Scientist: The target is an antirestriction protein from Betaproteobacteria, with this sequence: MGEASPVPSPVHTAPGAITCSVVPGDERLKFLPRVFGRRYIQGETAVFTWMRRLCRNYKGGFWDFVDLSNGGFYLRLVRDEPLAICVSTNDYVGAMSADAASIVVSLFAINELLFDGAHELDDAYYALRDYAMQHTECREILRAID

The starting minibinder is: SVTVKSAVIKDGEAYFDYSVDGVDYSLSIPLEDGYTLKDLVKFLQRIYSKDGDYSDNYSVDVPLVEEQ

This is the structural model for those sequences.
Amino acid sequence: MGEASPVPSPVHTAPGAITCSVVPGDERLKFLPRVFGRRYIQGETAVFTWMRRLCRNYKGGFWDFVDLSNGGFYLRLVRDEPLAICVSTNDYVGAMSADAASIVVSLFAINELLFDGAHELDDAYYALRDYAMQHTECREILRAID
Amino acid sequence: SVTVKSAVIKDGEAYFDYSVDGVDYSLSIPLEDGYTLKDLVKFLQRIYSKDGDYSDNYSVDVPLVEEQ
């Protein structure tokens, strides 16, 4: 039994932790309406706009759509290089992986929709927050969103 | 590459036919007030473009048919 014990996620996890999966290409268009509901263009736009705000050198790129085993989700920029993230409201300045930065901007975007009345996203916000807590870069993520 | 073949608004849903790298798809998704055909084209382009989120999206003339 090679993997009989609790299975760690590809990010990093304690046993019994939250895992992630990338949505297949033929299911991409259905993802955003499923997770953001009728605000799916607003939600996608918010994610990309937050990345532009926080990372001045961001010039676009391909994003994976990621489901979490606890019911959460996020959009993940596919990029090998670390990103320089600046959050002017709390004076955070730091470098983090594209995955960590993607979690940061996804949290900001979901929170923006929550303040705009999308209360159905409350569970998704905290599910992604729980995933961020187990991330190897959780310190940087939490500092950026503080 | 994405080619949008048609977009139709019906009963608060956007129905469109499109192709990605020669593979055809048909899908309905919810549509809220304030979204335009240009927004739909940008959305499709961002989702499937290998360049991803590209700020200078173009618009495509696509018949918009509202039924009901």
């Amino acid at each position: 039994m090679g993997e009989a014990s609790p299975v760690p996620s590809p990010v990093h996890t304690a046993p019994g932790a939250i895992t992630c999966s990338v949505v297949p290409g033929d299911e991409r268009l259905k993802f955003l309406p499923r997770v953001f509901g009728r605000r799916y263009i607003q939600g996608e736009t918010a994610v990309f706009t937050w990345m532009r705000r926080l990372c001045r050198n961001y010039k676009g790129g391909f994003w994976d759509f990621v489901d979490l085993s606890n019911g959460g989700f996020y959009l993940r920029l596919v990029r090998d290089e670390p990103l320089a993230i600046c959050v002017s409201t709390n004076d955070y300045v730091g470098a983090m992986s594209a995955d960590a930065a993607s979690i940061v901007v996804s949290l900001f975007a979901i929170n923006e929709l929550l303040f705009d009345g999308a209360h159905e996203l409350d569970d998704a916000y905290y599910a992604l927050r729980d995933y961020a807590m187990q991330h190897t870069e959780c310190r940087e993520i939490l500092r950026a969103i503080d | 590459s994405v080619t949008v073949k048609s977009a139709v608004i019906k009963d608060g849903e956007a129905y469109f036919d499109y192709s990605v790298d020669g593979v055809d798809y048909s899908l309905s998704i919810p549509l809220e007030d304030g979204y335009t055909l240009k927004d739909l084209v940008k959305f499709l382009q961002r989702i499937y473009s290998k360049d991803g989120d590209y700020s200078d999206n173009y618009s495509v003339d696509v018949p918009l048919v509202e039924e009901q």

Colleague: All structures and binding effects here are model predictions, so experiments might show something different.

Scientist: What happens in the first round, with tryptophan in place of the binder's Leu40?

Colleague: It is predicted to diminish binding. Leu40, in the binder's helix, only grazes target Tyr40, and with tryptophan the binder has no reliable placement on the target. Perhaps the double ring is too bulky there. The starting design remains the baseline, the best design so far, on which each round builds.

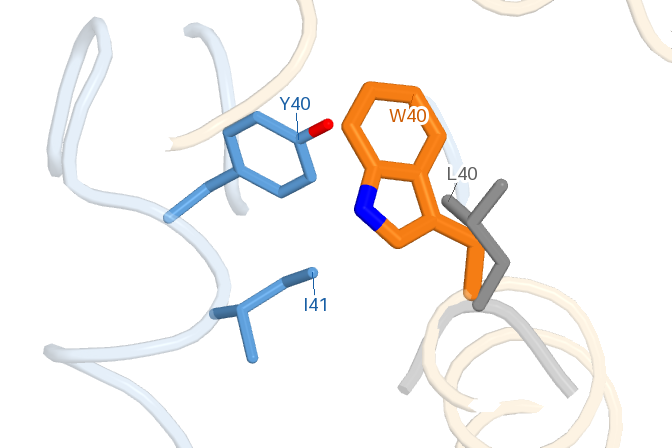
Tryptophan (orange) in place of binder Leu40 (gray), with target Tyr40 and Ile41 (blue). Each close-up shows one of several predicted models, with close polar atoms joined by dashes; the text follows the consensus of the predictions, so the two can differ.

Scientist: And leucine in place of the binder's Ser49?

Colleague: That scores below the baseline and is dropped. This loop serine just brushes target Phe62, and the variant's position is uncertain. So faint a contact does not explain the loss.

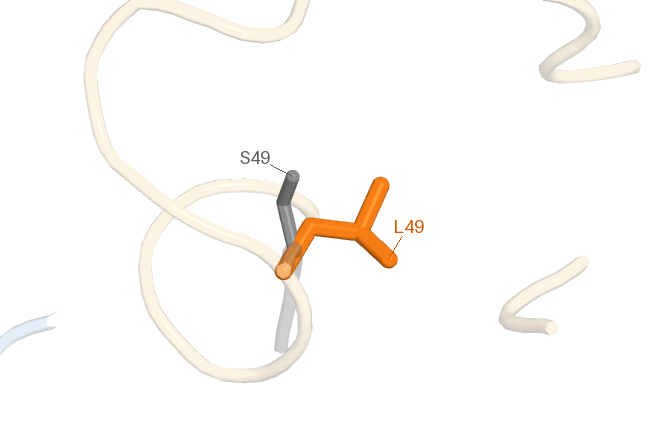
Leucine in place of binder Ser49, with no target residue near enough to draw.

Scientist: What about two binder edits together, isoleucine in place of Leu31 and glutamine in place of Phe43?

Colleague: The pair is predicted to boost binding and becomes the baseline. In the loop, Leu31 has no consistent contact, while isoleucine grazes target Tyr40. In the helix, Phe43 lies against target Leu29, Leu32, Tyr40, Ile41 and Glu44. Glutamine covers less, resting on target Leu32 and Glu44, but its amide hydrogen-bonds to Glu44 and the backbone of Tyr40. Elsewhere, binder Glu32 reaches target Ile41 and binder Pro30 leaves target Pro33. The new bonds may outweigh the lost packing, though this round cannot separate the edits.

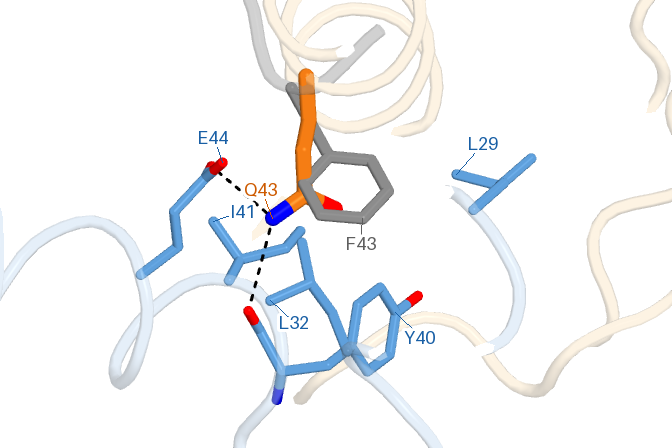
Glutamine in place of binder Phe43, with target Leu29, Leu32, Tyr40, Ile41 and Glu44.

Scientist: How does isoleucine in place of the binder's Tyr35 fare?

Colleague: It is expected to hurt badly, so tyrosine stays. This loop residue rests against target Ile41, and with isoleucine no convincing complex emerges. A short, branched side chain probably cannot supply the ring's reach and flat face.

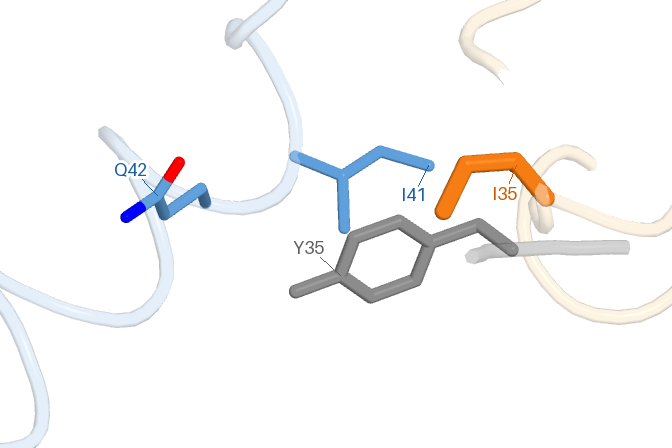
Isoleucine in place of binder Tyr35, with target Ile41 and Gln42.

Scientist: And proline in place of the binder's Leu44?

Colleague: It scores far below the baseline and is discarded. Leu44 makes a hydrophobic contact with target Leu29, whereas the variant cannot be placed reliably. Proline lacks the backbone hydrogen a helix needs, so it may disturb neighboring contacts too.

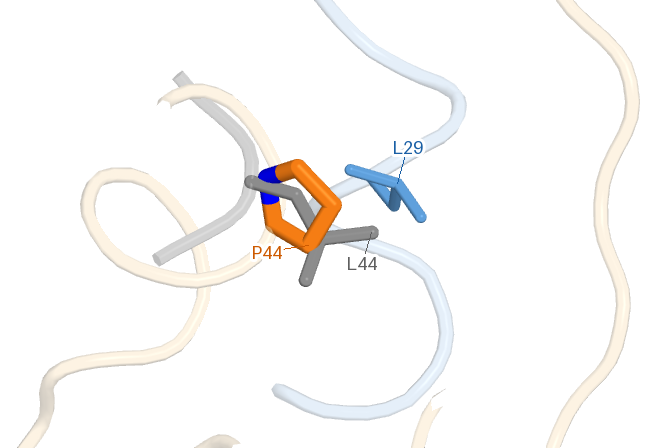
Proline in place of binder Leu44, with target Leu29.

Scientist: Suppose the binder has aspartate in place of Ile29 and methionine in place of Tyr35?

Colleague: Together they are predicted to diminish binding sharply, and neither is kept. Ile29, on the third strand, sits against target Pro33 and Tyr40, and binder Tyr35 against target Ile41. The variant has no dependable binding arrangement. Putting a charge on a nonpolar patch, losing the ring, or both could be responsible.

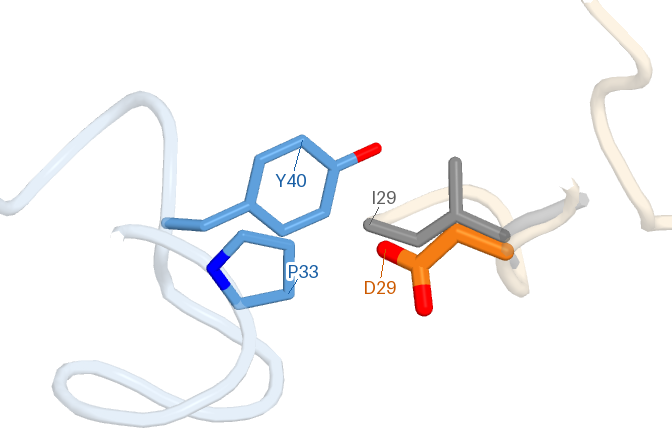
Aspartate in place of binder Ile29, overlaid on the earlier design's pose, with target Pro33 and Tyr40.

Scientist: What does arginine in place of the binder's Ile47 do?

Colleague: It is expected to hurt greatly, leaving the baseline unchanged. From the helix, Ile47 nestles among target Arg28, Leu29, Leu32 and Phe65, and its backbone hydrogen-bonds to Arg28. The arginine variant finds no clear fit, plausibly because it brings a positive charge into a largely hydrophobic site beside another arginine.

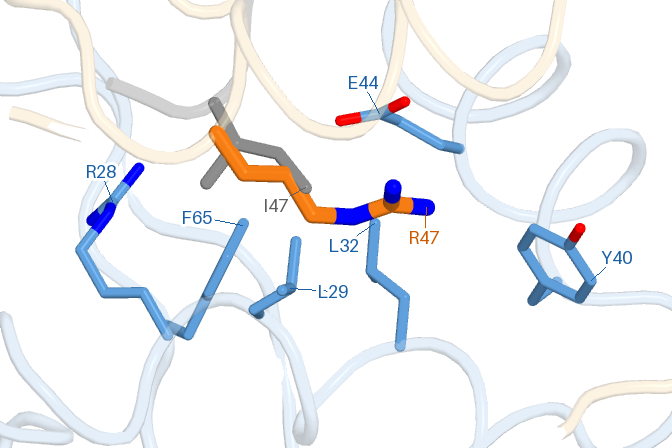
Arginine in place of binder Ile47, with target Arg28, Leu29, Leu32, Tyr40, Glu44 and Phe65.

Scientist: And leucine in place of the binder's Ile31, restoring the original residue?

Colleague: That scores above the baseline and replaces it. Isoleucine grazes target Tyr40, while leucine grazes both Tyr40 and Ile41, and a backbone hydrogen bond between binder Asp53's neighbor Asp51 and target Gly61 disappears. These contacts hardly explain the gain. However, binder Gln43 is now the only difference from the start, so it earns the credit for the predicted improvement over that design.

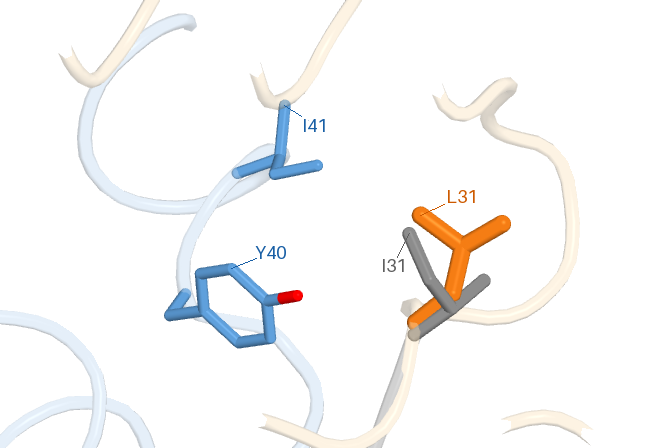
Leucine in place of binder Ile31, with target Tyr40 and Ile41.

Scientist: What comes of lysine in place of Val23 and alanine in place of Gln43 in the binder?

Colleague: The pair scores far below the baseline and is set aside. Val23, on the third strand, has no regular contact, while Gln43 hydrogen-bonds to target Glu44 and the Tyr40 backbone. The variant's placement is unresolved. Alanine cannot make those bonds, which is a plausible cause, but the lysine may contribute.

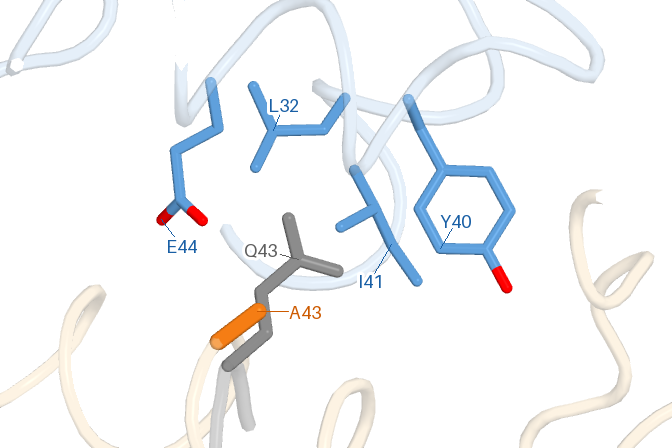
Alanine in place of binder Gln43, with target Leu32, Tyr40, Ile41 and Glu44.

Scientist: And a round with valine in place of the binder's Ala14 and leucine in place of its Tyr35?

Colleague: It is predicted to diminish binding severely, so neither edit carries forward. Ala14, on the second strand, makes no lasting contact, while Tyr35 lies against target Ile41 and Gln42. No trustworthy complex results. Every variant lacking Tyr35 has fared poorly, although here valine might also strain the binder's fold.

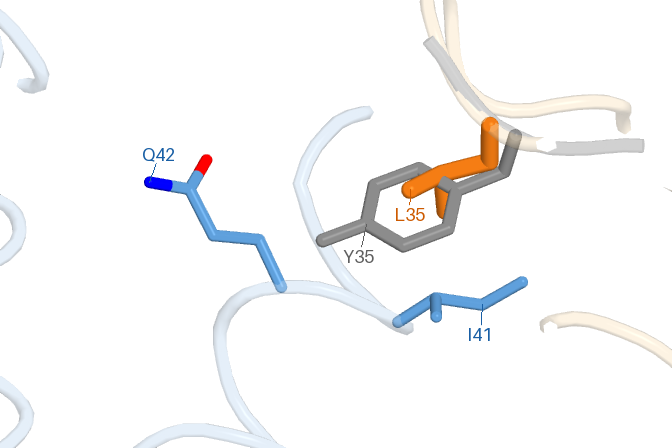
Leucine in place of binder Tyr35, with target Ile41 and Gln42.

Scientist: How about phenylalanine in place of the binder's Ile29?

Colleague: That is expected to hurt, and isoleucine stays. Both side chains meet target Pro33 and Tyr40, so the contacts give no clear reason. The ring may simply fit that surface less well.

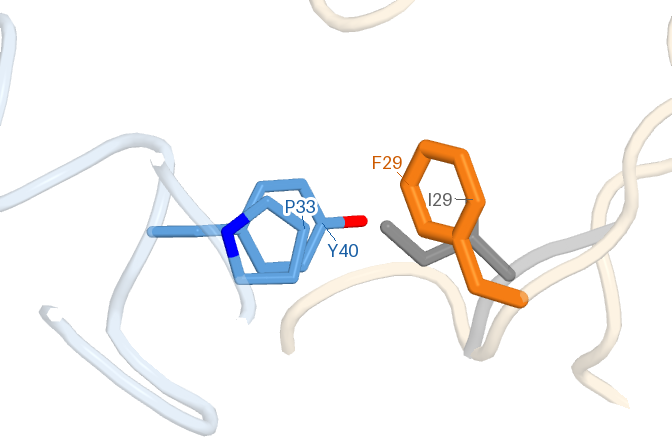
Phenylalanine in place of binder Ile29, with target Pro33 and Tyr40.

Scientist: And glutamate in place of that same Ile29?

Colleague: It scores far below the baseline and is dropped. Where isoleucine covers target Pro33 and Tyr40, glutamate leaves the binder without a credible position. As a lone edit, it supports the inference that this nonpolar patch disfavors an acidic side chain.

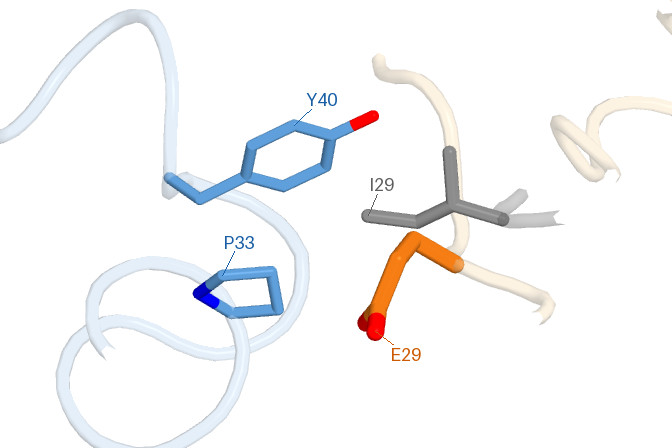
Glutamate in place of binder Ile29, with target Pro33 and Tyr40.

Scientist: What about tyrosine in place of the binder's Leu40?

Colleague: This edit is predicted to diminish binding greatly and is not kept. In this baseline, leucine rests on target Tyr40, while the variant has no settled placement. As with tryptophan, a large ring may be hard to accommodate.

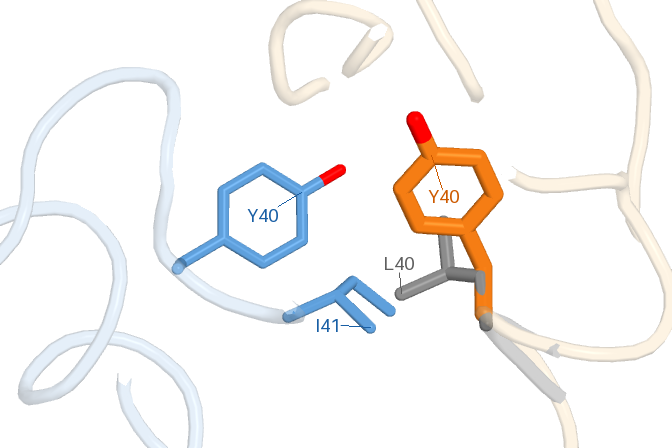
Tyrosine in place of binder Leu40, with target Tyr40 and Ile41.

Scientist: And valine in place of the binder's Leu40?

Colleague: Valine scores below the baseline, so leucine remains. It keeps the contact with target Tyr40, but binder Glu32 loses its packing against target Tyr40 and Ile41 and its hydrogen bond to the Ile41 backbone. The shorter side chain may alter how the nearby loop sits.

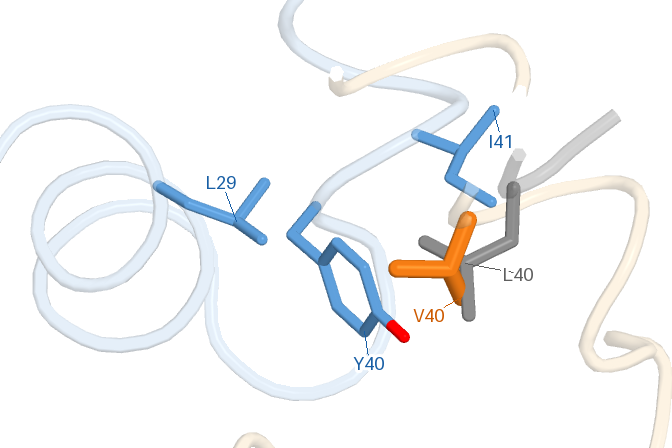
Valine in place of binder Leu40, with target Leu29, Tyr40 and Ile41.

Scientist: What of isoleucine in place of the binder's Leu40?

Colleague: It too is expected to hurt and is left out. Leucine's packing against target Tyr40 gives way to glancing contacts with Tyr40 and Ile41. The two side chains are the same size, which suggests that shape matters here.

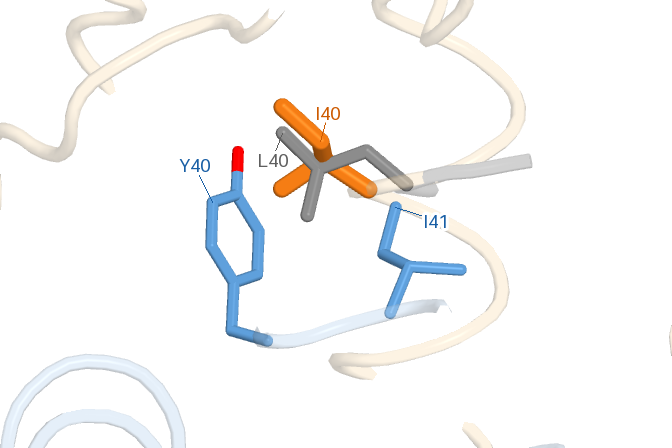
Isoleucine in place of binder Leu40, with target Tyr40 and Ile41.

Scientist: How does glutamine in place of the binder's Leu27 fare?

Colleague: It is predicted to boost binding strongly and becomes the baseline. Leu27, on the third strand, touches target Leu29 and Lys30 in the starting design but has no persistent contact going into this round. Glutamine lies along both and hydrogen-bonds to the backbone of target Asp26. Binder Tyr25 also gains contact with target Gly25, and binder Ile29 with target Leu29 and Lys30. Meanwhile, binder Glu32 loses its contact with target Arg39 and its hydrogen bonds to the Tyr40 and Ile41 backbone. The amide probably anchors the strand in a way leucine cannot.

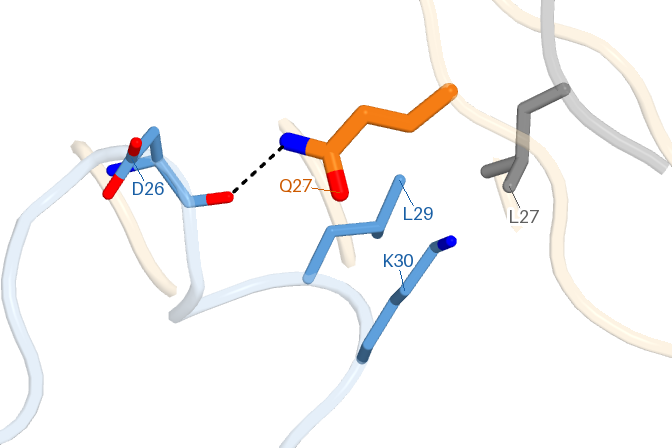
Glutamine in place of binder Leu27, with target Asp26, Leu29 and Lys30.

Scientist: On this baseline, what does tyrosine in place of the binder's Leu40 do?

Colleague: It scores below the baseline and is dropped again. This time the complex is defined, with the ring touching target Ile41 as well as leucine's partner, target Tyr40. Binder Pro30 and Glu32 gain contacts with target Pro33 and Arg39, respectively. However, binder Gln27 loses target Lys30, and binder Tyr35 loses target Tyr40 and a hydrogen bond to the Ile41 backbone. Making room for the ring may cost more than it adds.

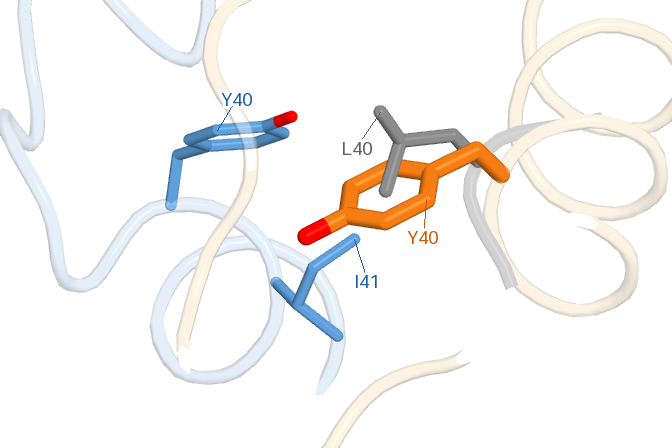
Tyrosine in place of binder Leu40, with target Tyr40 and Ile41.

Scientist: And phenylalanine in place of the binder's Tyr18?

Colleague: It scores about level with the baseline, which stays as it is. From the second strand, either ring rests on target Leu29, so the hydroxyl seems dispensable. A new hydrogen bond from the backbone of binder Glu32 to target Tyr40 brings no evident advantage.

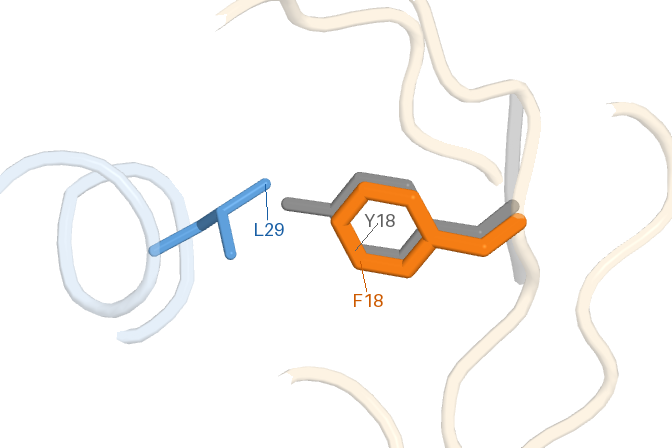
Phenylalanine in place of binder Tyr18, with target Leu29.

Scientist: Which design comes out best overall?

Colleague: The one with glutamine in place of both Leu27 and Phe43. It scores far above the start and has a confidently predicted interface: SVTVKSAVIKDGEAYFDYSVDGVDYSQSIPLEDGYTLKDLVKQLQRIYSKDGDYSDNYSVDVPLVEEQ

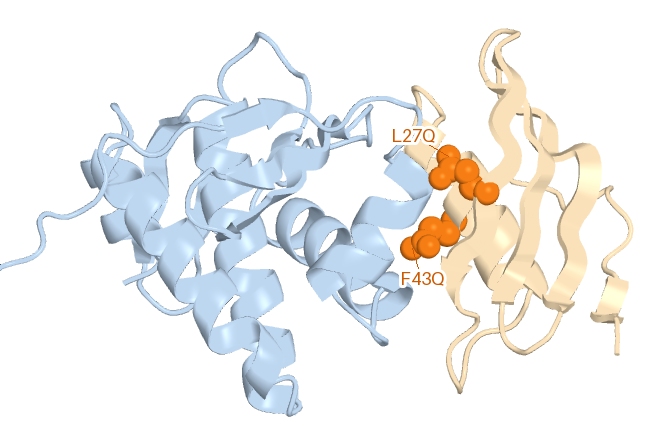
The final complex, with the target pale blue, the binder pale orange and the side chains that differ from the start, Gln27 and Gln43, as orange spheres.

Scientist: So what does this target want from a binder?

Colleague: The predictions favor a hydrophobic center with well-placed amides beside it. Binder Phe16, Tyr18, Ile29, Leu44 and Ile47 gather around target Leu29, and Ile29 also covers target Pro33 and Tyr40. Glutamines at binder positions 27 and 43 reach the target backbone at Asp26 and Tyr40, the latter glutamine also bonding to target Glu44. Among the binder residues tried, tyrosine is preferred at 35 and leucine at 40, while either tyrosine or phenylalanine serves at 18. Modelled salt bridges join binder Arg46 to target Glu44 and binder Asp53 to target Arg52, though no round tests them.

In the binder, the predictions disfavor acidic residues or phenylalanine at 29, arginine at 47, proline at 44, leucine at 49, losing the ring at 35, and large rings or beta-branched side chains at 40.